How does a nanobody grip a surface where acidic side chains sit beside exposed hydrophobic ones? Burying the hydrophobic groups pays, but a carboxylate that loses its water needs a polar partner in return. The target is the N-terminal SAM-like domain of a phage integrase from Eubacteriales. All structures and outcomes here are model predictions, untested by experiment.

Target sequence: MYLEDLYSEFLEYMKSEKDASKLTIEAYKRDFNISLDFLAINKIEPNLSNMRTPIIRKYIYYMNSVKKYTSTTLCRRINSLRSFFKFVLSQEYIDKNPMNPITTP

Starting nanobody: QVQLQESGGGLVQAGGSLRLSCAASGISSIRNPLAWYRQTPGKQRERIAIITRTGATDYVDSVKGRFTISRDDAKNTMYLQMNSLIPEDTAVYYCNLYYRYRSSRPDFWGRGTQVTVSS

Backbone model:
Amino acid sequence: MYLEDLYSEFLEYMKSEKDASKLTIEAYKRDFNISLDFLAINKIEPNLSNMRTPIIRKYIYYMNSVKKYTSTTLCRRINSLRSFFKFVLSQEYIDKNPMNPITTP
Amino acid sequence: QVQLQESGGGLVQAGGSLRLSCAASGISSIRNPLAWYRQTPGKQRERIAIITRTGATDYVDSVKGRFTISRDDAKNTMYLQMNSLIPEDTAVYYCNLYYRYRSSRPDFWGRGTQVTVSS
Repeated sequence: MYLEDLYSEFLEYMKSEKDASKLTIEAYKRDFNISLDFLAINKIEPNLSNMRTPIIRKYIYYMNSVKKYTSTTLCRRINSLRSFFKFVLSQEYIDKNPMNPITTP
Repeated sequence: QVQLQESGGGLVQAGGSLRLSCAASGISSIRNPLAWYRQTPGKQRERIAIITRTGATDYVDSVKGRFTISRDDAKNTMYLQMNSLIPEDTAVYYCNLYYRYRSSRPDFWGRGTQVTVSS
């Protein structure tokens, strides 16, 4: 399953089920585009099967050490990713949440 | 059908500059990542520069500071500005479009343009 299709489904869930604000939806879209940048730079196909904990740790490193985002921005993007994988797990697209071993700084 | 066409290659003396262009046709938008690769005879093709969906760029160390990738979305065209050229930059340069519709999508490649840097 391609991440773009799953993320579109997630954003509709956030709108309809969670009453997420328009500002939250736009922030999540921006966060997702940064994750796609990381995957493209590292030649990683943007599918769900590649989104395992080691890859996600490399993405967090990219945001922190390569892009040098502020800690506020880093934490928000990690948290939007947690929300996404919580949704993906709840829809039974995965059996195990790859974010579970990851701590927010 | 997506087609990529490189131009701007040629012969240049060491220390000189070239600008390569890659025009994309058969696609309504080049929002997908675009990259420049180069290949010398007997070696594997290497990615030397990429520009991503958000406009972030990345370069291999051998060209960092000398080469600049850019994109003009209105013209569906990618550029590579190559400055301070050295003979080791002699290669065929290819443009690449990372094109994704389904799980088994091919990348698209240009035919390549020769860059020759004489000492």

Numbering is sequential along each chain, without an antibody scheme. Every mutation is made in the binder's parent sequence, the best design so far.

Binder Asp58 in CDR2 packs against target Ile41, while Ser103 in CDR3 rests on target Tyr2 and hydrogen-bonds to it through the backbone. What is the predicted net effect of D58E+S103G on binding?

Result: A large net loss, with no reliable pose. The longer acid may fit poorly, or glycine may loosen the loop; the two effects cannot be separated.

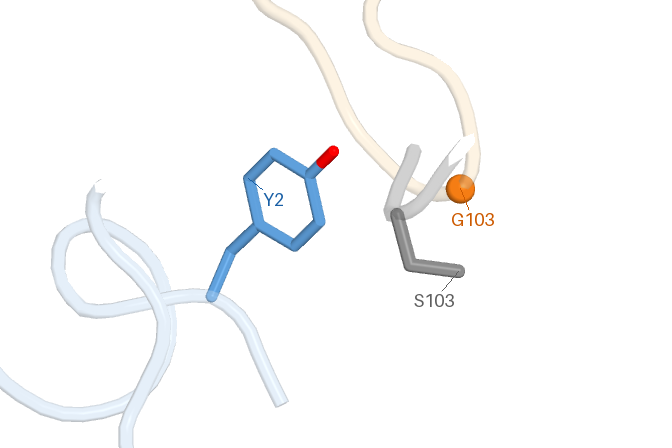
S103G near target Tyr2, overlaid on the parent's pose, with the old side chain gray, the new orange and target residues blue. The close-ups each come from a single predicted structure, whose polar contacts are dashed; the description keeps to bonds found in a majority of the models.

In CDR3, Arg102 grazes target Tyr2 and Pro106 has no stable contact. Is R102T+P106A predicted to be a weaker or stronger partner?

Result: Stronger, it appears, and both mutations are kept. Thr102 brushes target Tyr2 and Asp5, while Ala106 makes no lasting contact. The loop may settle more easily, but neither mutation can take sole credit.

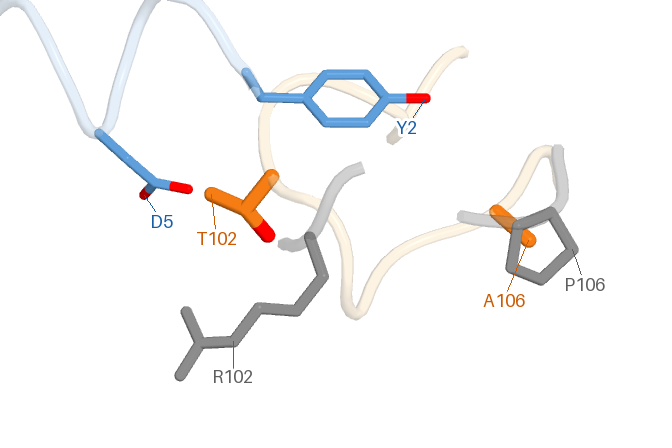
R102T+P106A with target Tyr2 and Asp5, the parent overlaid on the new pose.

Asp58 lies against target Ile41, and CDR3's Tyr101 against target Glu4, Leu36 and Pro46. Can D58E+Y101S out-bind the parent in the model?

Result: No, it falls far short, without a credible pose. Both designs containing D58E fare badly, which casts suspicion on it, although this one also loses an aromatic ring.

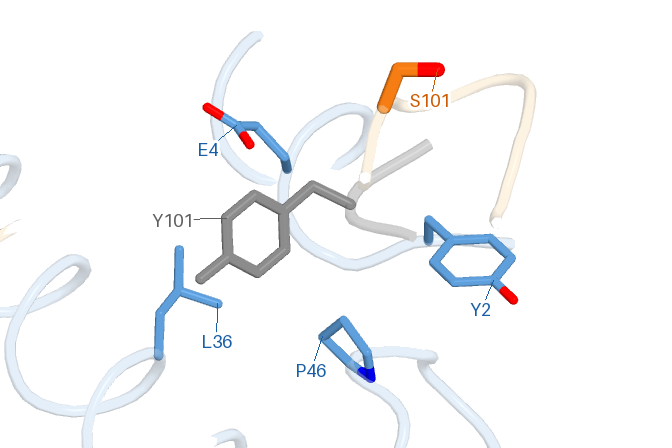
Y101S overlaid on the parent's pose, with target Tyr2, Glu4, Leu36 and Pro46.

Ala56 in CDR2 only skims target Asp37 and Lys67. Which better describes A56E, a stronger predicted binder or a weaker one?

Result: A weaker one, even though Glu56 packs and forms a salt bridge with Lys67, and binder Arg100 gains contact with target Tyr2. Placing another negative charge near Asp37 may cost more than the bridge repays.

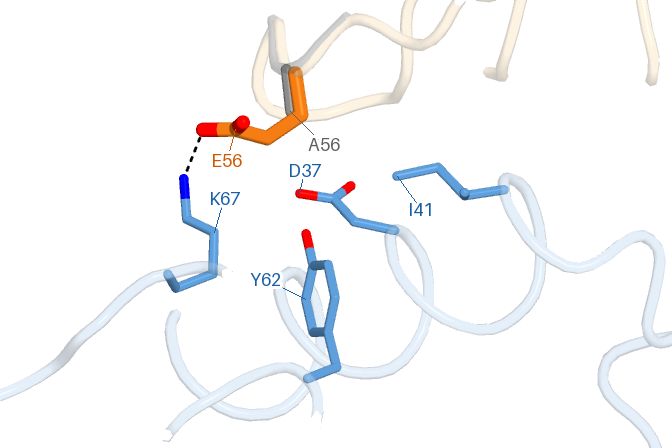
A56E with target Asp37, Ile41, Tyr62 and Lys67.

Thr102 lightly touches target Tyr2 and Asp5. For predicted binding, is T102L an upgrade or a downgrade?

Result: A downgrade. Leucine touches the same residues just as lightly, although binder Arg100 picks up Tyr2. A hydrophobic side chain probably makes a poor neighbor for the Asp5 carboxylate.

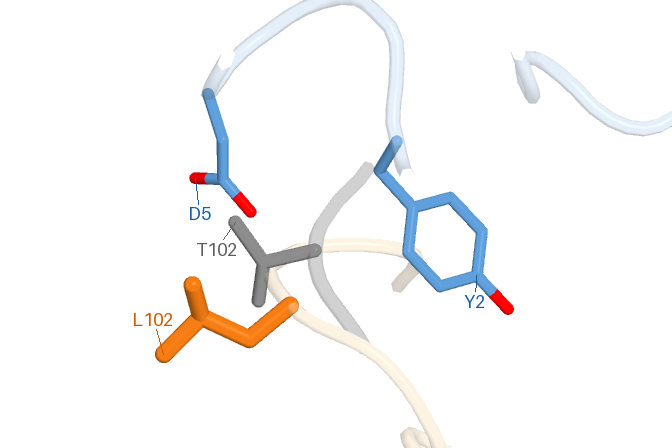
T102L beside target Tyr2 and Asp5.

Ile50 in CDR2 sits against Ala40 and Ile41 on a target helix. Is I50F an upgrade in the model?

Result: No, a steep downgrade, leaving no dependable pose. Phenylalanine is also hydrophobic, but its rigid ring is probably too bulky for this spot.

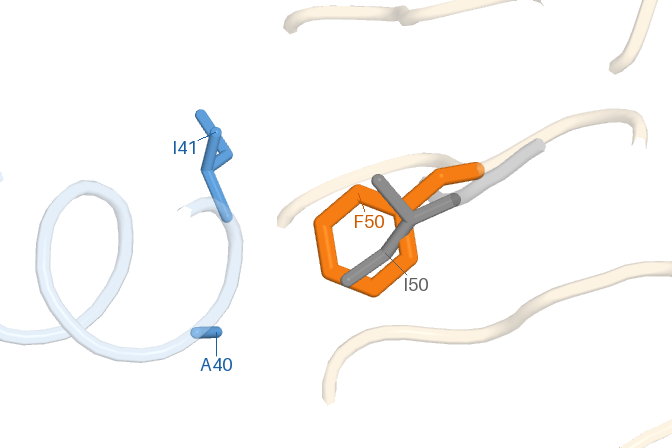
I50F beside target Ala40 and Ile41.

T102M replaces the threonine that skims target Tyr2 and Asp5. What is its expected net effect on binding?

Result: A net loss. Methionine still only skims them. Elsewhere, binder Tyr98 hydrogen-bonds to target Glu45, and Arg100 gains a salt bridge to target Glu4 and packing on Pro46. These gains do not explain the outcome; losing the hydroxyl may matter more.

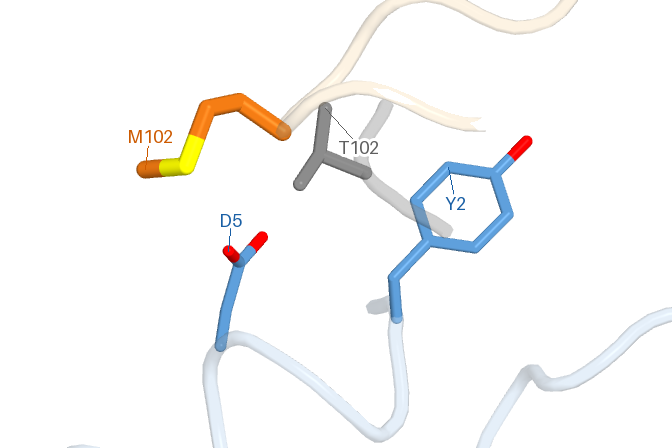
T102M beside target Tyr2 and Asp5.

Arg105 in CDR3 has no persistent contact with the target. Is R105A a weaker or stronger predicted partner?

Result: Stronger, it appears, and it becomes the parent. Ala105 packs against target Tyr2, and the binder's Ser103 backbone hydrogen-bonds to target Asp5. Trimming a long, charged side chain plausibly lets the loop approach more closely.

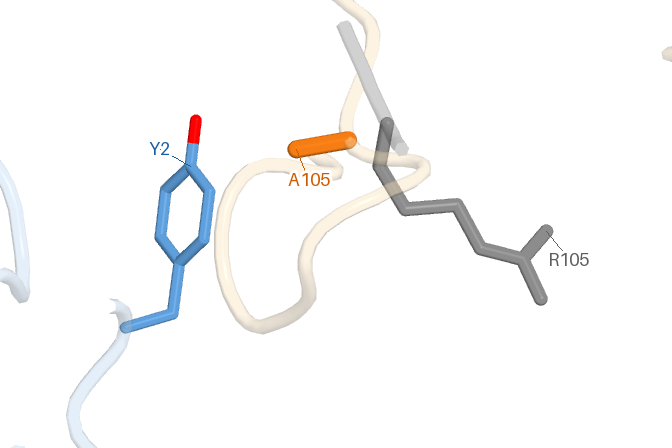
R105A beside target Tyr2.

Thr102 still grazes target Tyr2 and Asp5. Is T102V expected to out-bind the parent?

Result: No, it falls short. Valine holds no stable contact, and the bond from binder Ser103 to Asp5 disappears. Valine nearly matches threonine in shape, so the missing hydroxyl is the likely cause, consistent with leucine and methionine.

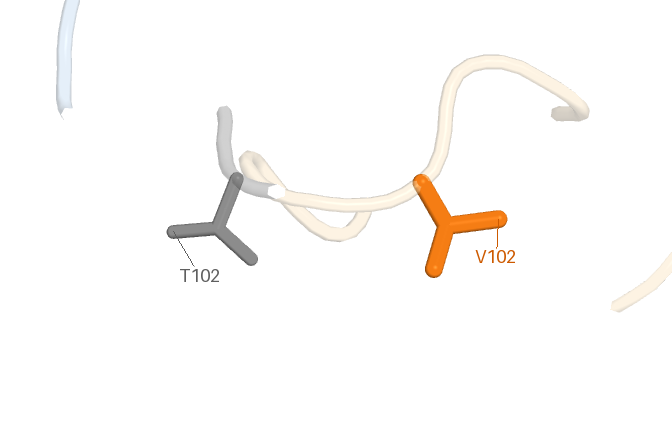
T102V, the parent overlaid on the new pose, with no target residue near enough to draw.

Ser29 in CDR1 makes no regular contact with the target. Is S29I better described as a stronger or a weaker predicted binder?

Result: A stronger one, and it is carried forward. Ile29 makes no regular contact either. Binder Arg100 gains packing against target Glu45, while Ser103 loses its bond to target Asp5. The contacts offer no clear explanation.

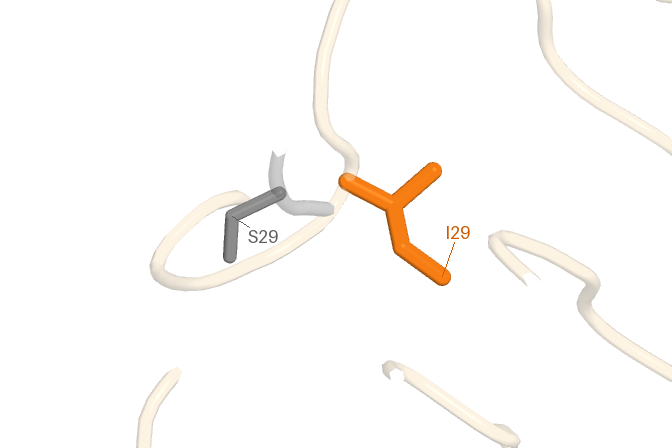
S29I, the parent overlaid on the new pose, with no target residue within drawing range.

Arg53 in CDR2 forms a salt bridge with target Glu4, and both packs against and hydrogen-bonds to target Asn33. Is R53G a predicted upgrade or downgrade?

Result: A large downgrade. Gly53 merely brushes target Asp37. Binder Thr54 loses its backbone bond to Asp37, and Arg100 its packing and salt bridge with target Glu45. Arg53 seems to anchor both loops.

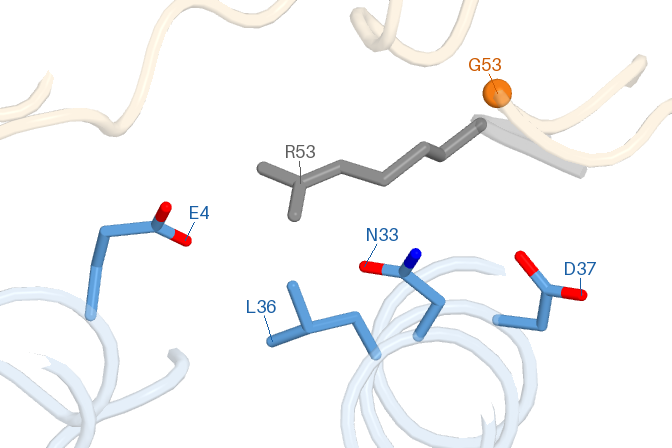
R53G with target Glu4, Asn33, Leu36 and Asp37.

R53M puts a long, neutral side chain in place of the arginine that engages target Glu4 and Asn33. Is it a predicted upgrade?

Result: No, a downgrade, though milder than glycine. Methionine keeps the Asn33 packing but neither polar bond. Binder Ser103 gains packing on target Tyr2, while Arg47 loses its packing on target Ile41 and Thr54 its backbone bond to target Asp37. Both length and charge appear to count.

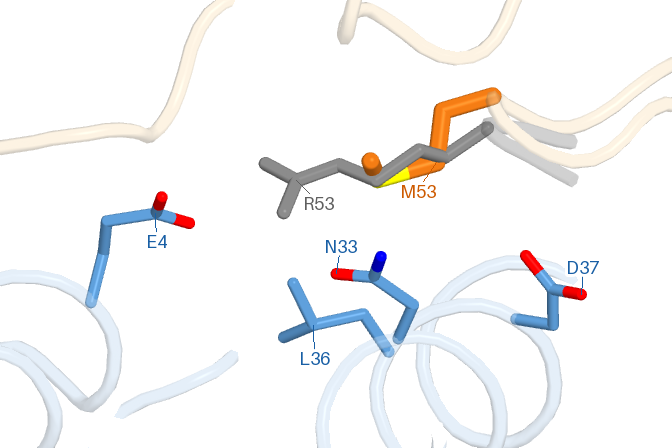
R53M with target Glu4, Asn33, Leu36 and Asp37.

Tyr101 now packs only against target Glu4. What is the computed net effect of Y101S alone?

Result: A net loss. Serine just grazes target Tyr2 and may be too short to contribute. The loss is smaller than with D58E+Y101S, hinting that D58E adds harm, although the parents differ.

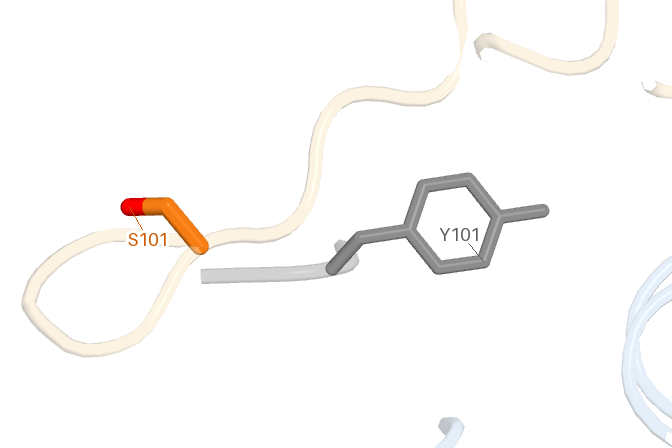
Y101S, the parent overlaid on the new pose, with no target residue close enough to show.

Thr52 in CDR2 hydrogen-bonds to target Asp37 and packs against Asp37 and Ile41. Is T52K a weaker or stronger partner in the model?

Result: Much weaker, it appears, with no trustworthy pose. Lysine complements the aspartate's charge, but probably cannot fit where threonine nestles against the helix.

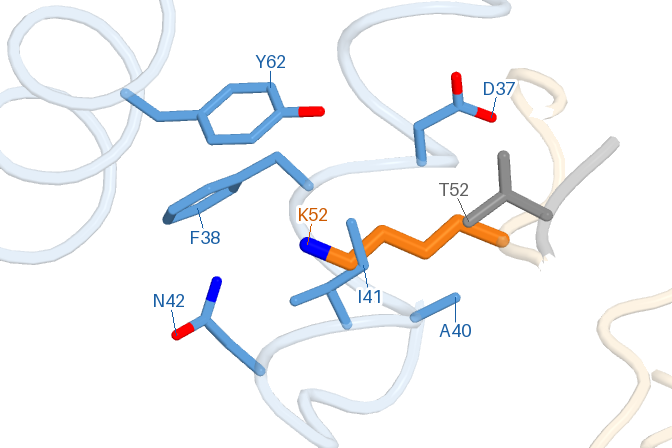
T52K overlaid on the parent's pose, with target residues including Asp37, Ala40 and Ile41.

Tyr98 in CDR3 lightly contacts target Ile44, Glu45 and Pro46. Can Y98Q out-bind the parent in the prediction?

Result: Yes, it can, and it is kept. Gln98 only brushes target Ala40, but binder Thr102 now hydrogen-bonds to the target's Tyr2 backbone and, through side chain and backbone, to Asp5. Binder Thr54 loses its backbone bond to target Asp37. Removing the ring may let CDR3 reseat.

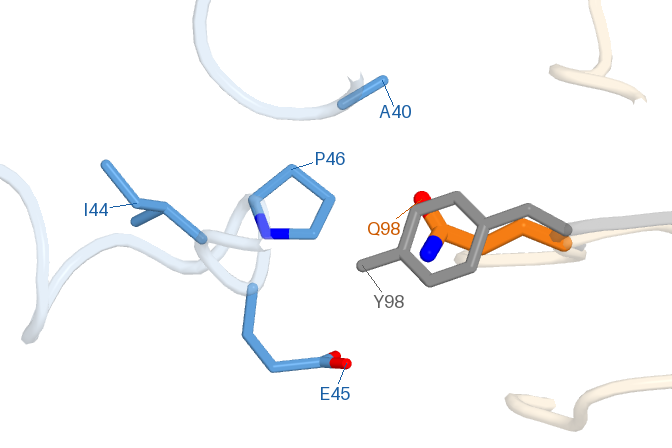
Y98Q with target Ala40, Ile44, Glu45 and Pro46.

Thr52 engages target Asp37 and Ile41, while CDR3's Arg100 packs against target Tyr2, Glu45 and Pro46 and forms a salt bridge with Glu45. Is T52S+R100K a stronger or weaker predicted binder?

Result: A far weaker one, lacking a convincing pose. Serine keeps the hydroxyl but drops a methyl, and lysine keeps the charge but lacks the flat guanidinium. Either could be responsible.

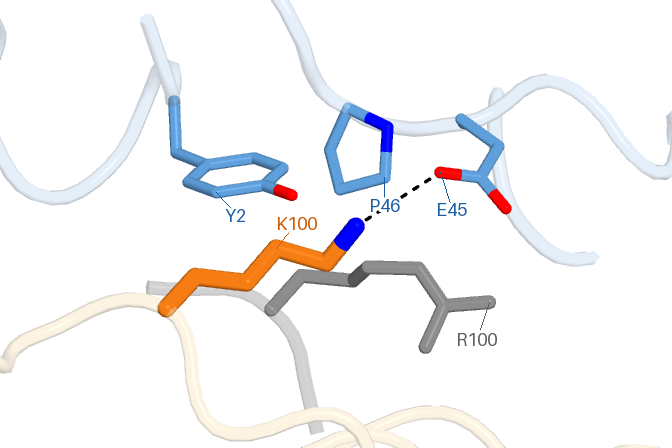
R100K with target Tyr2, Glu45 and Pro46.

Tyr101 rests against target Glu4. For modelled binding, is Y101N an upgrade or a downgrade?

Result: Neither; a sideways move, so the parent stays. Asparagine lightly touches target Tyr2 and Asp5. The ring seems dispensable here, though the contacts do not explain why asparagine is tolerated when serine, on an earlier parent, is not.

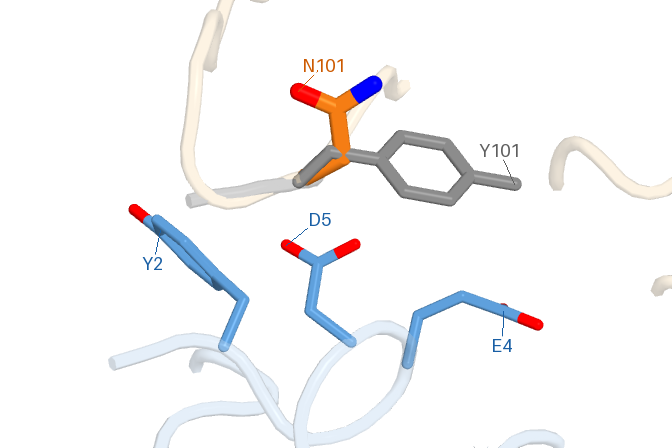
Y101N with target Tyr2, Glu4 and Asp5.

The best design carries S29I+Y98Q+R102T+R105A+P106A. It is predicted to bind far better than the start, with a confidently modelled interface.

Final sequence: QVQLQESGGGLVQAGGSLRLSCAASGISIIRNPLAWYRQTPGKQRERIAIITRTGATDYVDSVKGRFTISRDDAKNTMYLQMNSLIPEDTAVYYCNLQYRYTSSAADFWGRGTQVTVSS

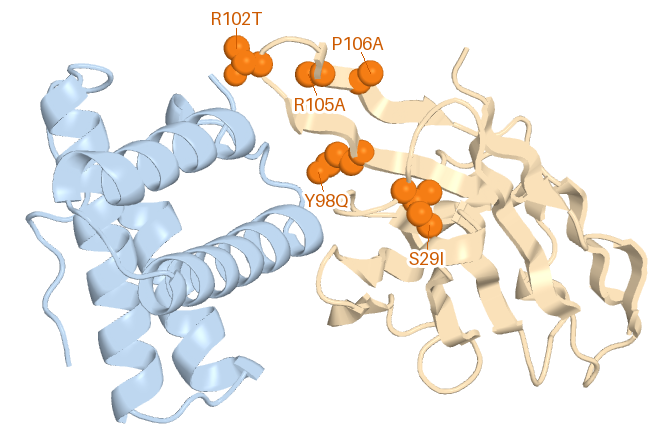
The final complex, target pale blue and binder pale orange, with mutated side chains as orange spheres.

The predictions favor a close fit against the target helix bearing Asp37, Ala40 and Ile41. Binder Pro33, Ile50 and Asp58 supply packing, Thr52 and Thr54 offer hydroxyls to Asp37, and framework Arg47 hydrogen-bonds to the helix backbone. Arginine is favored at binder position 53, facing target Glu4 and Asn33, and Arg100 pairs with target Glu45, though it is never mutated alone.

Near target Tyr2 and Asp5, the model prefers a small hydrogen-bonding side chain at binder position 102 and alanine at 105. It also favors glutamine over tyrosine at 98 and, for unclear reasons, isoleucine at 29. It disfavors extra bulk at 50 or 52, loss of Arg53, glutamate at 56 and possibly 58, serine at 101 and hydrophobic replacements at 102.